Designing a nanobody against the GntR-type HTH domain of Mycobacterium tuberculosis Rv0494

This site on Rv0494 mixes hydrophobic side chains with arginines and acidic residues, on helices and their adjoining loops. A binder has to cover the greasy surface without stranding the neighboring charges away from water or a polar partner.

Target sequence: QRVDERIATTIADAILDGVFPPGSTLPPERDLAERLGVNRTSLRQGLARLQQMGLIEVRHGSGSVVRDP

Starting nanobody: EVQLVESGGGLVQPGGSLRLSCAASGFTFSNYLMSWVRQAPGKGLEWIGRINLDDSPTYNPSLKSLVTISRDNSKNTLYLQMNSLRAEDTATYYCAKDSSYAGLTSSVYYMDYWGQGTTVTVSS

The structures and binding effects described here may be plausible, but all are computed rather than measured. Residues are numbered sequentially along each chain, not by an antibody scheme. Each variant is compared with the parent sequence, the best nanobody up to that point.

1. Q: What do G103V and S106T in CDR3 do? A: They are predicted to boost binding slightly, and both enter the parent sequence. Gly103 made a backbone hydrogen bond to target Arg35, whereas Val103 packs against that arginine, whose aliphatic stem may suit valine. Thr106, like the serine, only grazes it. Binder Tyr101 shifts from target Thr10 toward Asp17 and Val19.

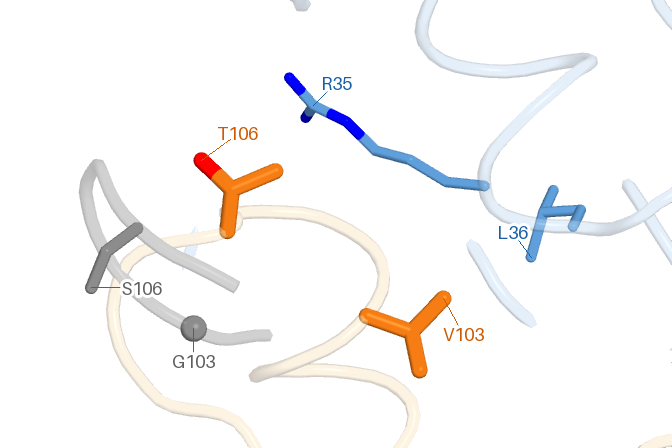
G103V and S106T near target Arg35 and Leu36, with old side chains gray, new ones orange and target residues blue. In every panel, a dashed line is a polar contact in that particular model; some don't hold up in repeat predictions, and the text doesn't count them.

2. Q: How does Y32K in CDR1 fare with Y101L in CDR3? A: Predicted affinity hardly moves, so the parent sequence stays. Lys32 turns a marginal contact with target Asp13 into a salt bridge. Leu101 gives up tyrosine's hydrogen bond to target Asp17 and settles against Ile11, Phe20 and Leu36. Gains and losses may cancel.

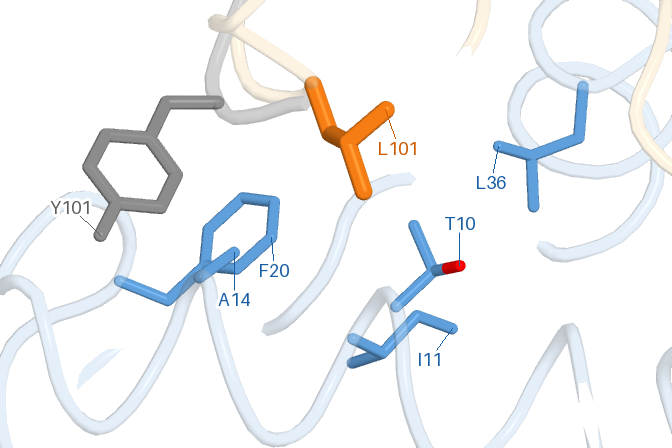
Y101L with target Ile11, Phe20 and Leu36.

3. Q: What follows from T105L and V108K in CDR3? A: Binding is expected to stay level, and neither is kept. Leu105 adds target Val19 to threonine's Phe20 contact, and its backbone hydrogen-bonds to target Arg35. Neither valine nor lysine at 108 engages the target steadily.

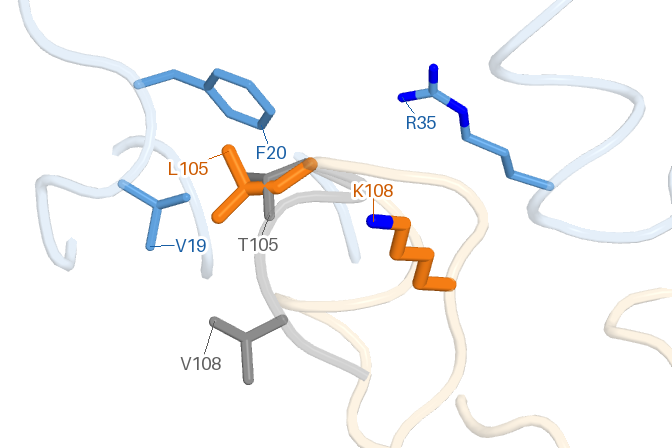
T105L and V108K with target Val19, Phe20 and Arg35.

4. Q: What if T105L comes with Y101K? A: No real shift in affinity is predicted, and the parent sequence stands. Lys101 still lies against target Asp17 and Val19 but loses tyrosine's hydrogen bond and Ala14 contact. Leu105 again spans target Val19 and Phe20.

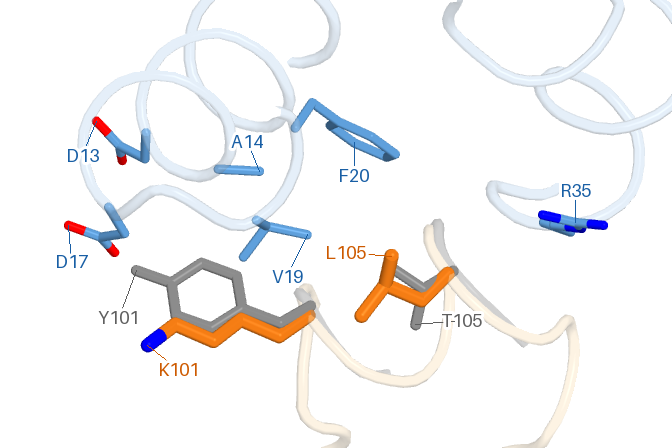
Y101K and T105L with target Ala14, Asp17, Val19 and Phe20.

5. Q: What do D54Q and D55E in CDR2 do? A: They are expected to reduce affinity greatly and are dropped. In the parent sequence, Asp54 rests on target Val3 and Val38, and Asp55 forms a salt bridge with target Arg6. Longer side chains may fit poorly here, but no reliable bound model emerges to show it.

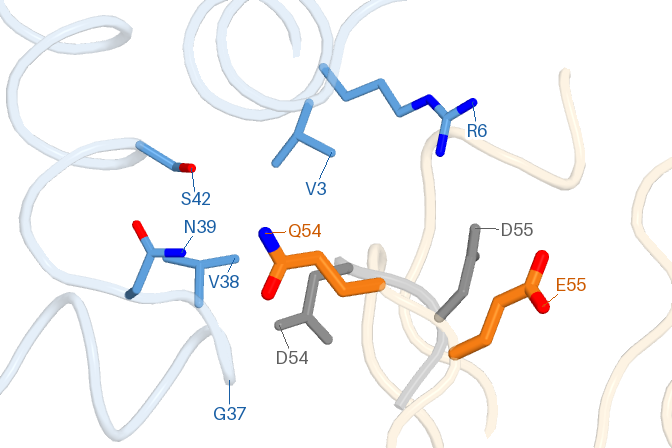
D54Q and D55E with target Val3, Arg6 and Val38.

6. Q: How does L53W in CDR2 fare with Y101K? A: The pair is predicted to diminish binding and is set aside. Leu53 nestles against target Arg6, Ile7 and Leu36, making backbone hydrogen bonds to Arg6 and Leu36. The variant cannot be placed with confidence. Since variant 4 tolerates Lys101, tryptophan's bulk is the likelier cause.

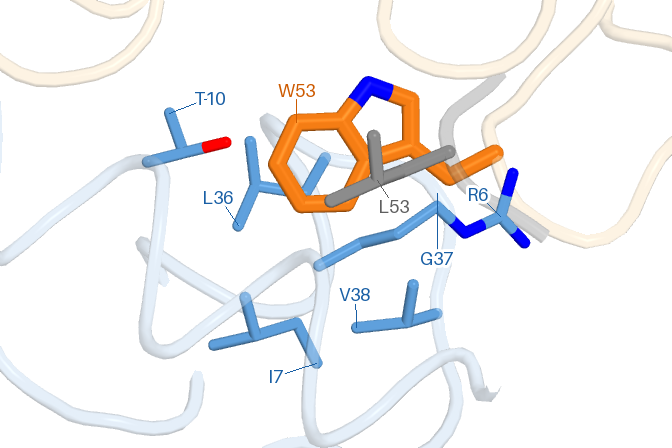
L53W with target Arg6, Ile7 and Leu36.

7. Q: What about T58K in CDR2 with the reversion V103G? A: This variant is expected to reduce affinity, so the parent sequence holds. Position 58 has no stable target contact either way. Gly103 merely brushes target Arg35 and Leu36, and binder Leu53 loses its packing against Leu36. Losing valine's grip on the arginine plausibly contributes, in line with variant 1.

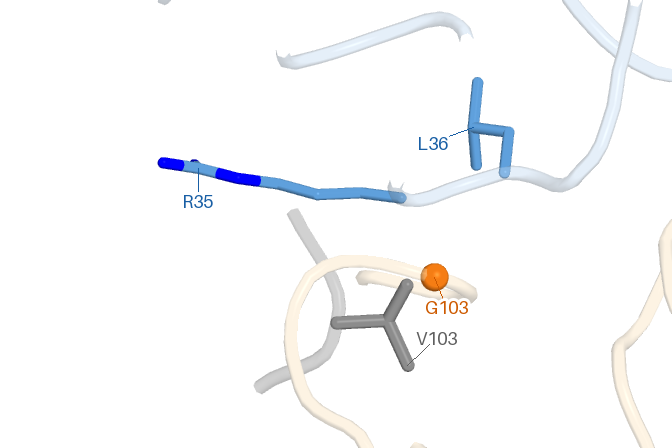
V103G with target Arg35 and Leu36.

8. Q: What comes of R50Y and D55Q in CDR2? A: They are predicted to diminish binding sharply and are discarded. Arg50 only skims target Glu34 and Arg35, while neutral glutamine cannot reproduce Asp55's salt bridge to target Arg6. The lost charge pair is a reasonable suspect, though the bound geometry is uncertain and either change could be responsible.

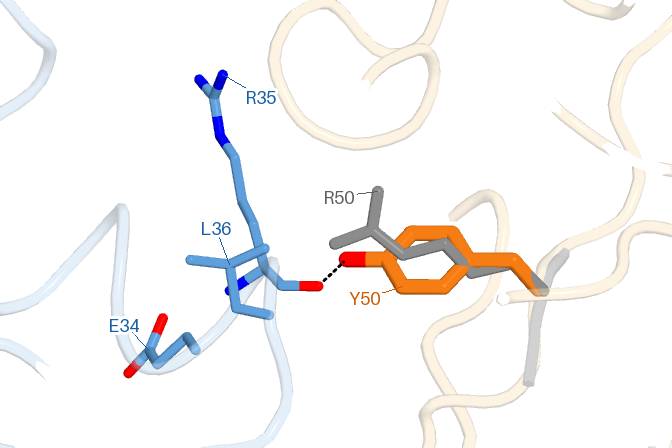
R50Y with target Glu34, Arg35 and Leu36.

9. Q: What do N31L in CDR1 and D54N do? A: Expected affinity is about the same, and neither is adopted. Leu31 preserves asparagine's contacts with target Arg6 and Thr9 and its backbone hydrogen bond to Thr10. Asn54 stays on target Val3 and Val38 and adds a hydrogen bond to the Gly37 backbone, suggesting that position 54 can do without a charge.

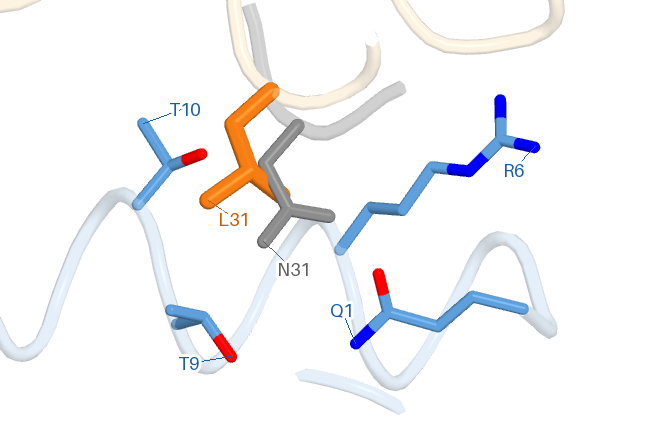
N31L with target Arg6, Thr9 and Thr10.

10. Q: How do Y101H and T105Y fare? A: They leave predicted binding essentially unchanged and are not kept. His101 lies on target Thr10, Asp13 and Ala14, giving up Asp17 and Val19. Tyr105 meets target Val19 where threonine met Phe20. Both positions appear to accept other shapes.

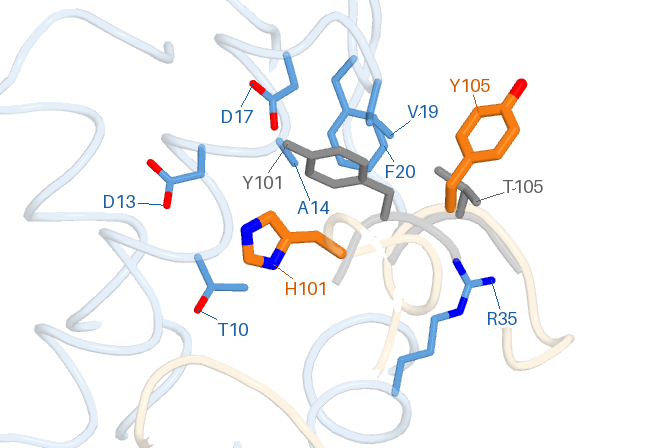
Y101H and T105Y with target Thr10, Asp13, Ala14 and Val19.

11. Q: What about L33F in CDR1 with T105E? A: Together they are expected to reduce affinity severely, and both are dropped. Leu33 sits at the fringe of target Arg35 and Leu36, and Thr105 against target Phe20. Phenylalanine might crowd the interface, or glutamate might bring charge onto a hydrophobic patch. There is no dependable bound model to decide between them.

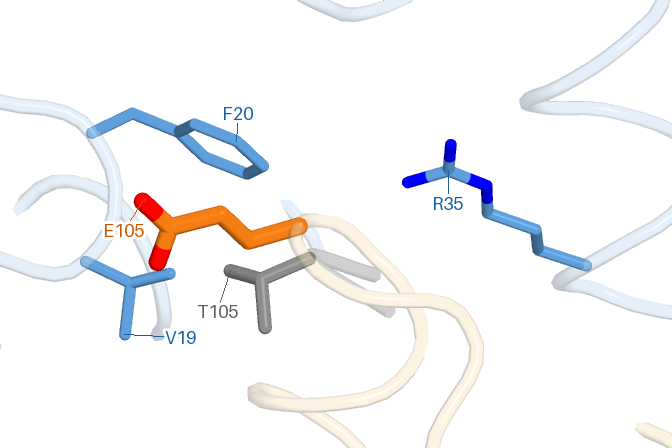
T105E with target Val19, Phe20 and Arg35.

12. Q: What do V103E and T106D do? A: The two acids are predicted to diminish binding and are left behind. Neither forms a salt bridge with target Arg35. Glu103 trades valine's packing for a glancing approach to target Thr25 and Pro27, and Asp106 loses threonine's faint contact. Binder Tyr101 also loses its hydrogen bond to target Asp17, suggesting a disturbed loop.

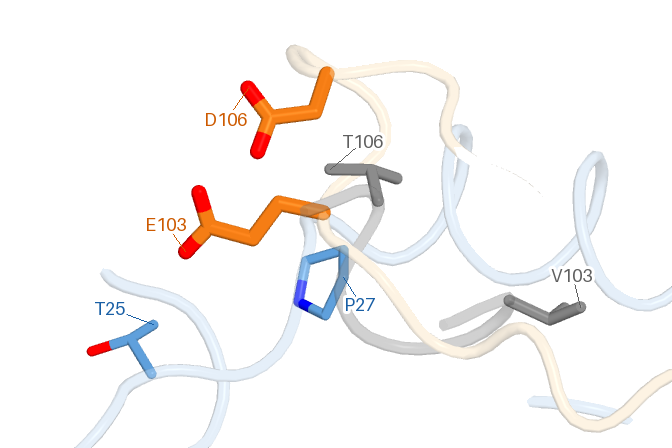
V103E and T106D with target Thr25 and Pro27.

13. Q: What if T105L comes with S107G, also in CDR3? A: This pair is predicted to boost binding greatly and joins the parent sequence. Leu105 covers target Val19 as well as Phe20. Gly107 grazes target Arg35 where serine had no steady contact, and binder Tyr101 gains a hydrogen bond to the target Asp13 backbone. Variants 3 and 4 carry Leu105 without benefit, so glycine's flexibility may help the loop settle, though its effect is not isolated.

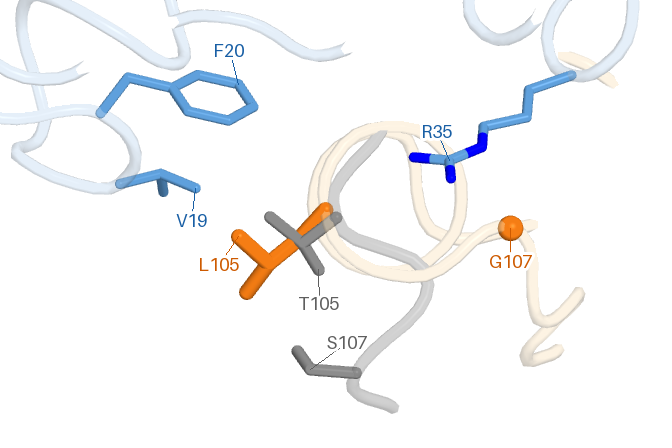
T105L and S107G with target Val19, Phe20 and Arg35.

14. Q: How do S99N and A102Y in CDR3 fare? A: Little difference in affinity is expected, and the parent sequence stays. Unlike alanine, Tyr102 reaches target Ala14 and Val19, while position 99 remains unengaged. Binder Ser30 and Leu53 lose their packing against target Arg6, perhaps offsetting the gain.

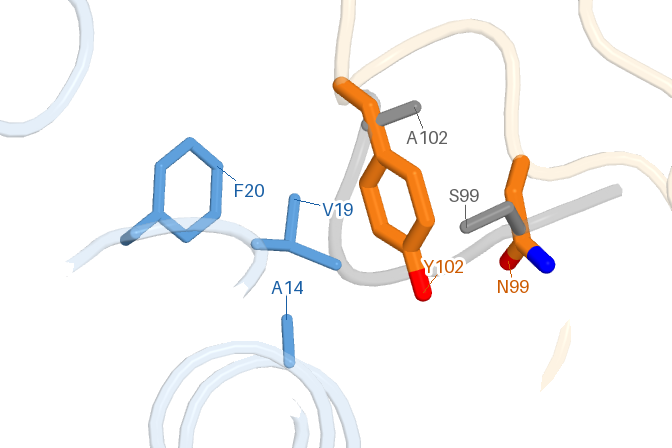
S99N and A102Y with target Ala14, Val19 and Phe20.

15. Q: What follows from D54M and Y101I? A: They are expected to reduce affinity and are not retained. Met54 leaves target Val3 and spreads over Arg6, Ile7, Leu36 and Val38. Ile101 keeps target Asp13 and Ala14 but loses Asp17, Val19 and both of tyrosine's hydrogen bonds. The added hydrophobic packing apparently fails to repay these losses.

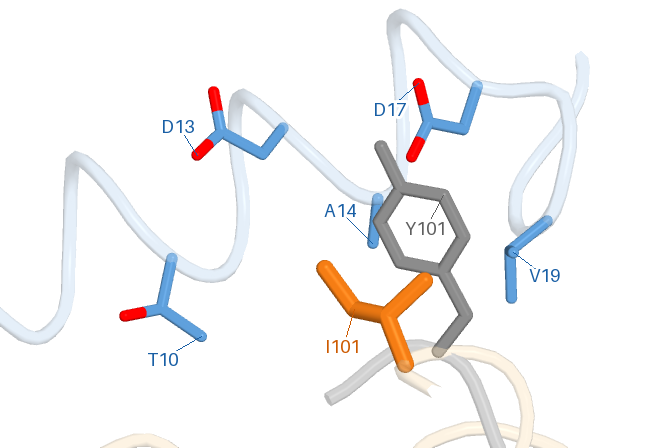
Y101I with target Asp13, Ala14, Asp17 and Val19.

16. Q: What do L53W and L105M do? A: This variant is predicted to diminish binding greatly, so both leucines stay. It replaces one against target Arg6, Ile7 and Leu36 and another against target Val19 and Phe20, and yields no trustworthy bound arrangement. A second setback involving Trp53 suggests limited room there, although methionine may contribute.

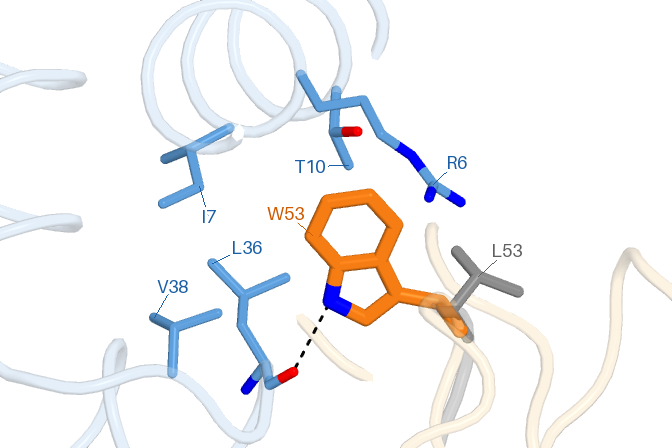
L53W with target Arg6, Ile7, Leu36 and Val38.

17. Q: What about D98I in CDR3 with A102Y? A: The pair is expected to enhance affinity greatly, and both enter the parent sequence. Neither position contacts the target steadily before or after, so the contacts do not explain the result. An effect on loop shape is conceivable. Tyr102 brings no net gain in variant 14, which points tentatively to Ile98 or the combination.

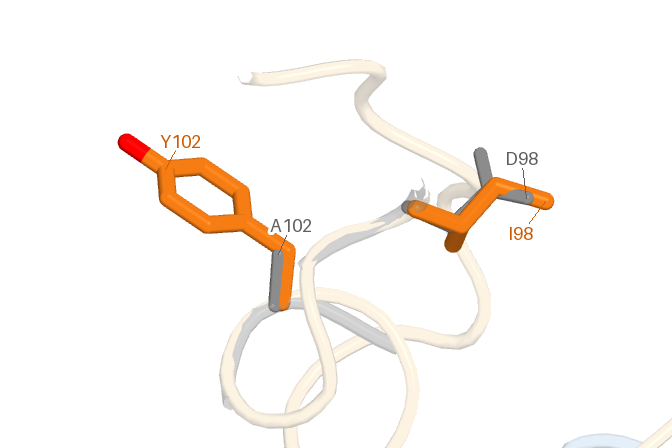
D98I and A102Y, with no target residue close enough to be drawn.

18. Q: How do S99N and Y101K fare? A: Predicted binding holds about level, and neither is kept. Lys101 replaces tyrosine's hydrogen bond to target Asp17 with a salt bridge, and position 99 still has no steady partner. Binder Leu105 loses target Phe20 and a backbone hydrogen bond to Arg35, possibly cancelling any benefit.

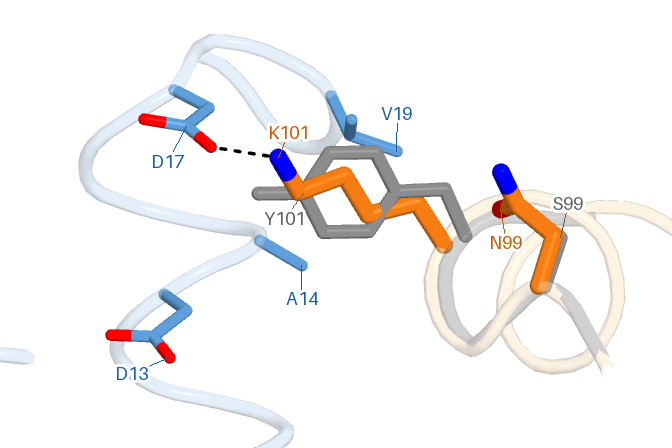
S99N and Y101K with target Asp13, Ala14, Asp17 and Val19.

The best design overall is variant 17, carrying D98I, A102Y, G103V, T105L, S106T and S107G. It is predicted to bind far better than the starting nanobody, with a confidently modelled interface.

Final sequence: EVQLVESGGGLVQPGGSLRLSCAASGFTFSNYLMSWVRQAPGKGLEWIGRINLDDSPTYNPSLKSLVTISRDNSKNTLYLQMNSLRAEDTATYYCAKISSYYVLLTGVYYMDYWGQGTTVTVSS

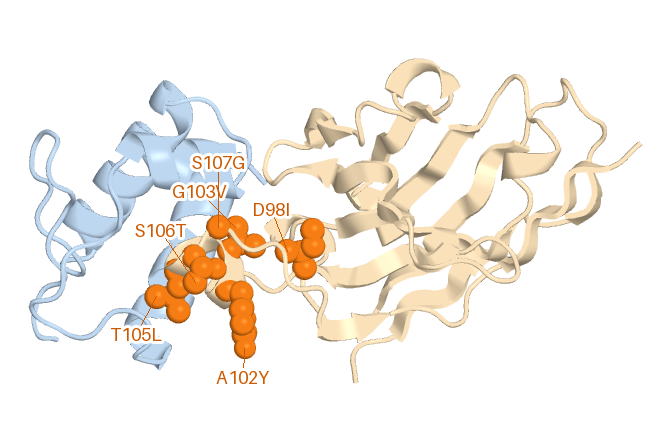
The final complex, with the target pale blue, the nanobody pale orange and side chains that differ from the start as orange spheres.

The predictions favor an interface carried mainly by CDR2 and CDR3. In CDR2, they favor Leu53 against target Ile7 and Leu36, a short aspartate or asparagine at 54, and Asp55 paired with target Arg6. In CDR3, they favor Val103 on target Arg35, Leu104 on target Ile11, Phe20 and Leu36, and Leu105 on target Val19 and Phe20, accompanied by binder Gly107. Binder Tyr101 hydrogen-bonds to target Asp17, though lysine, histidine and leucine appear tolerable in its place. The nanobody's Ile98 and Tyr102 are favored as a pair despite lacking steady contacts.

The changes to avoid, each seen only alongside another, are tryptophan at 53, longer side chains at 54 and 55, glycine at 103, acids at 103, 105 and 106, and aromatic rings at 33 and 50.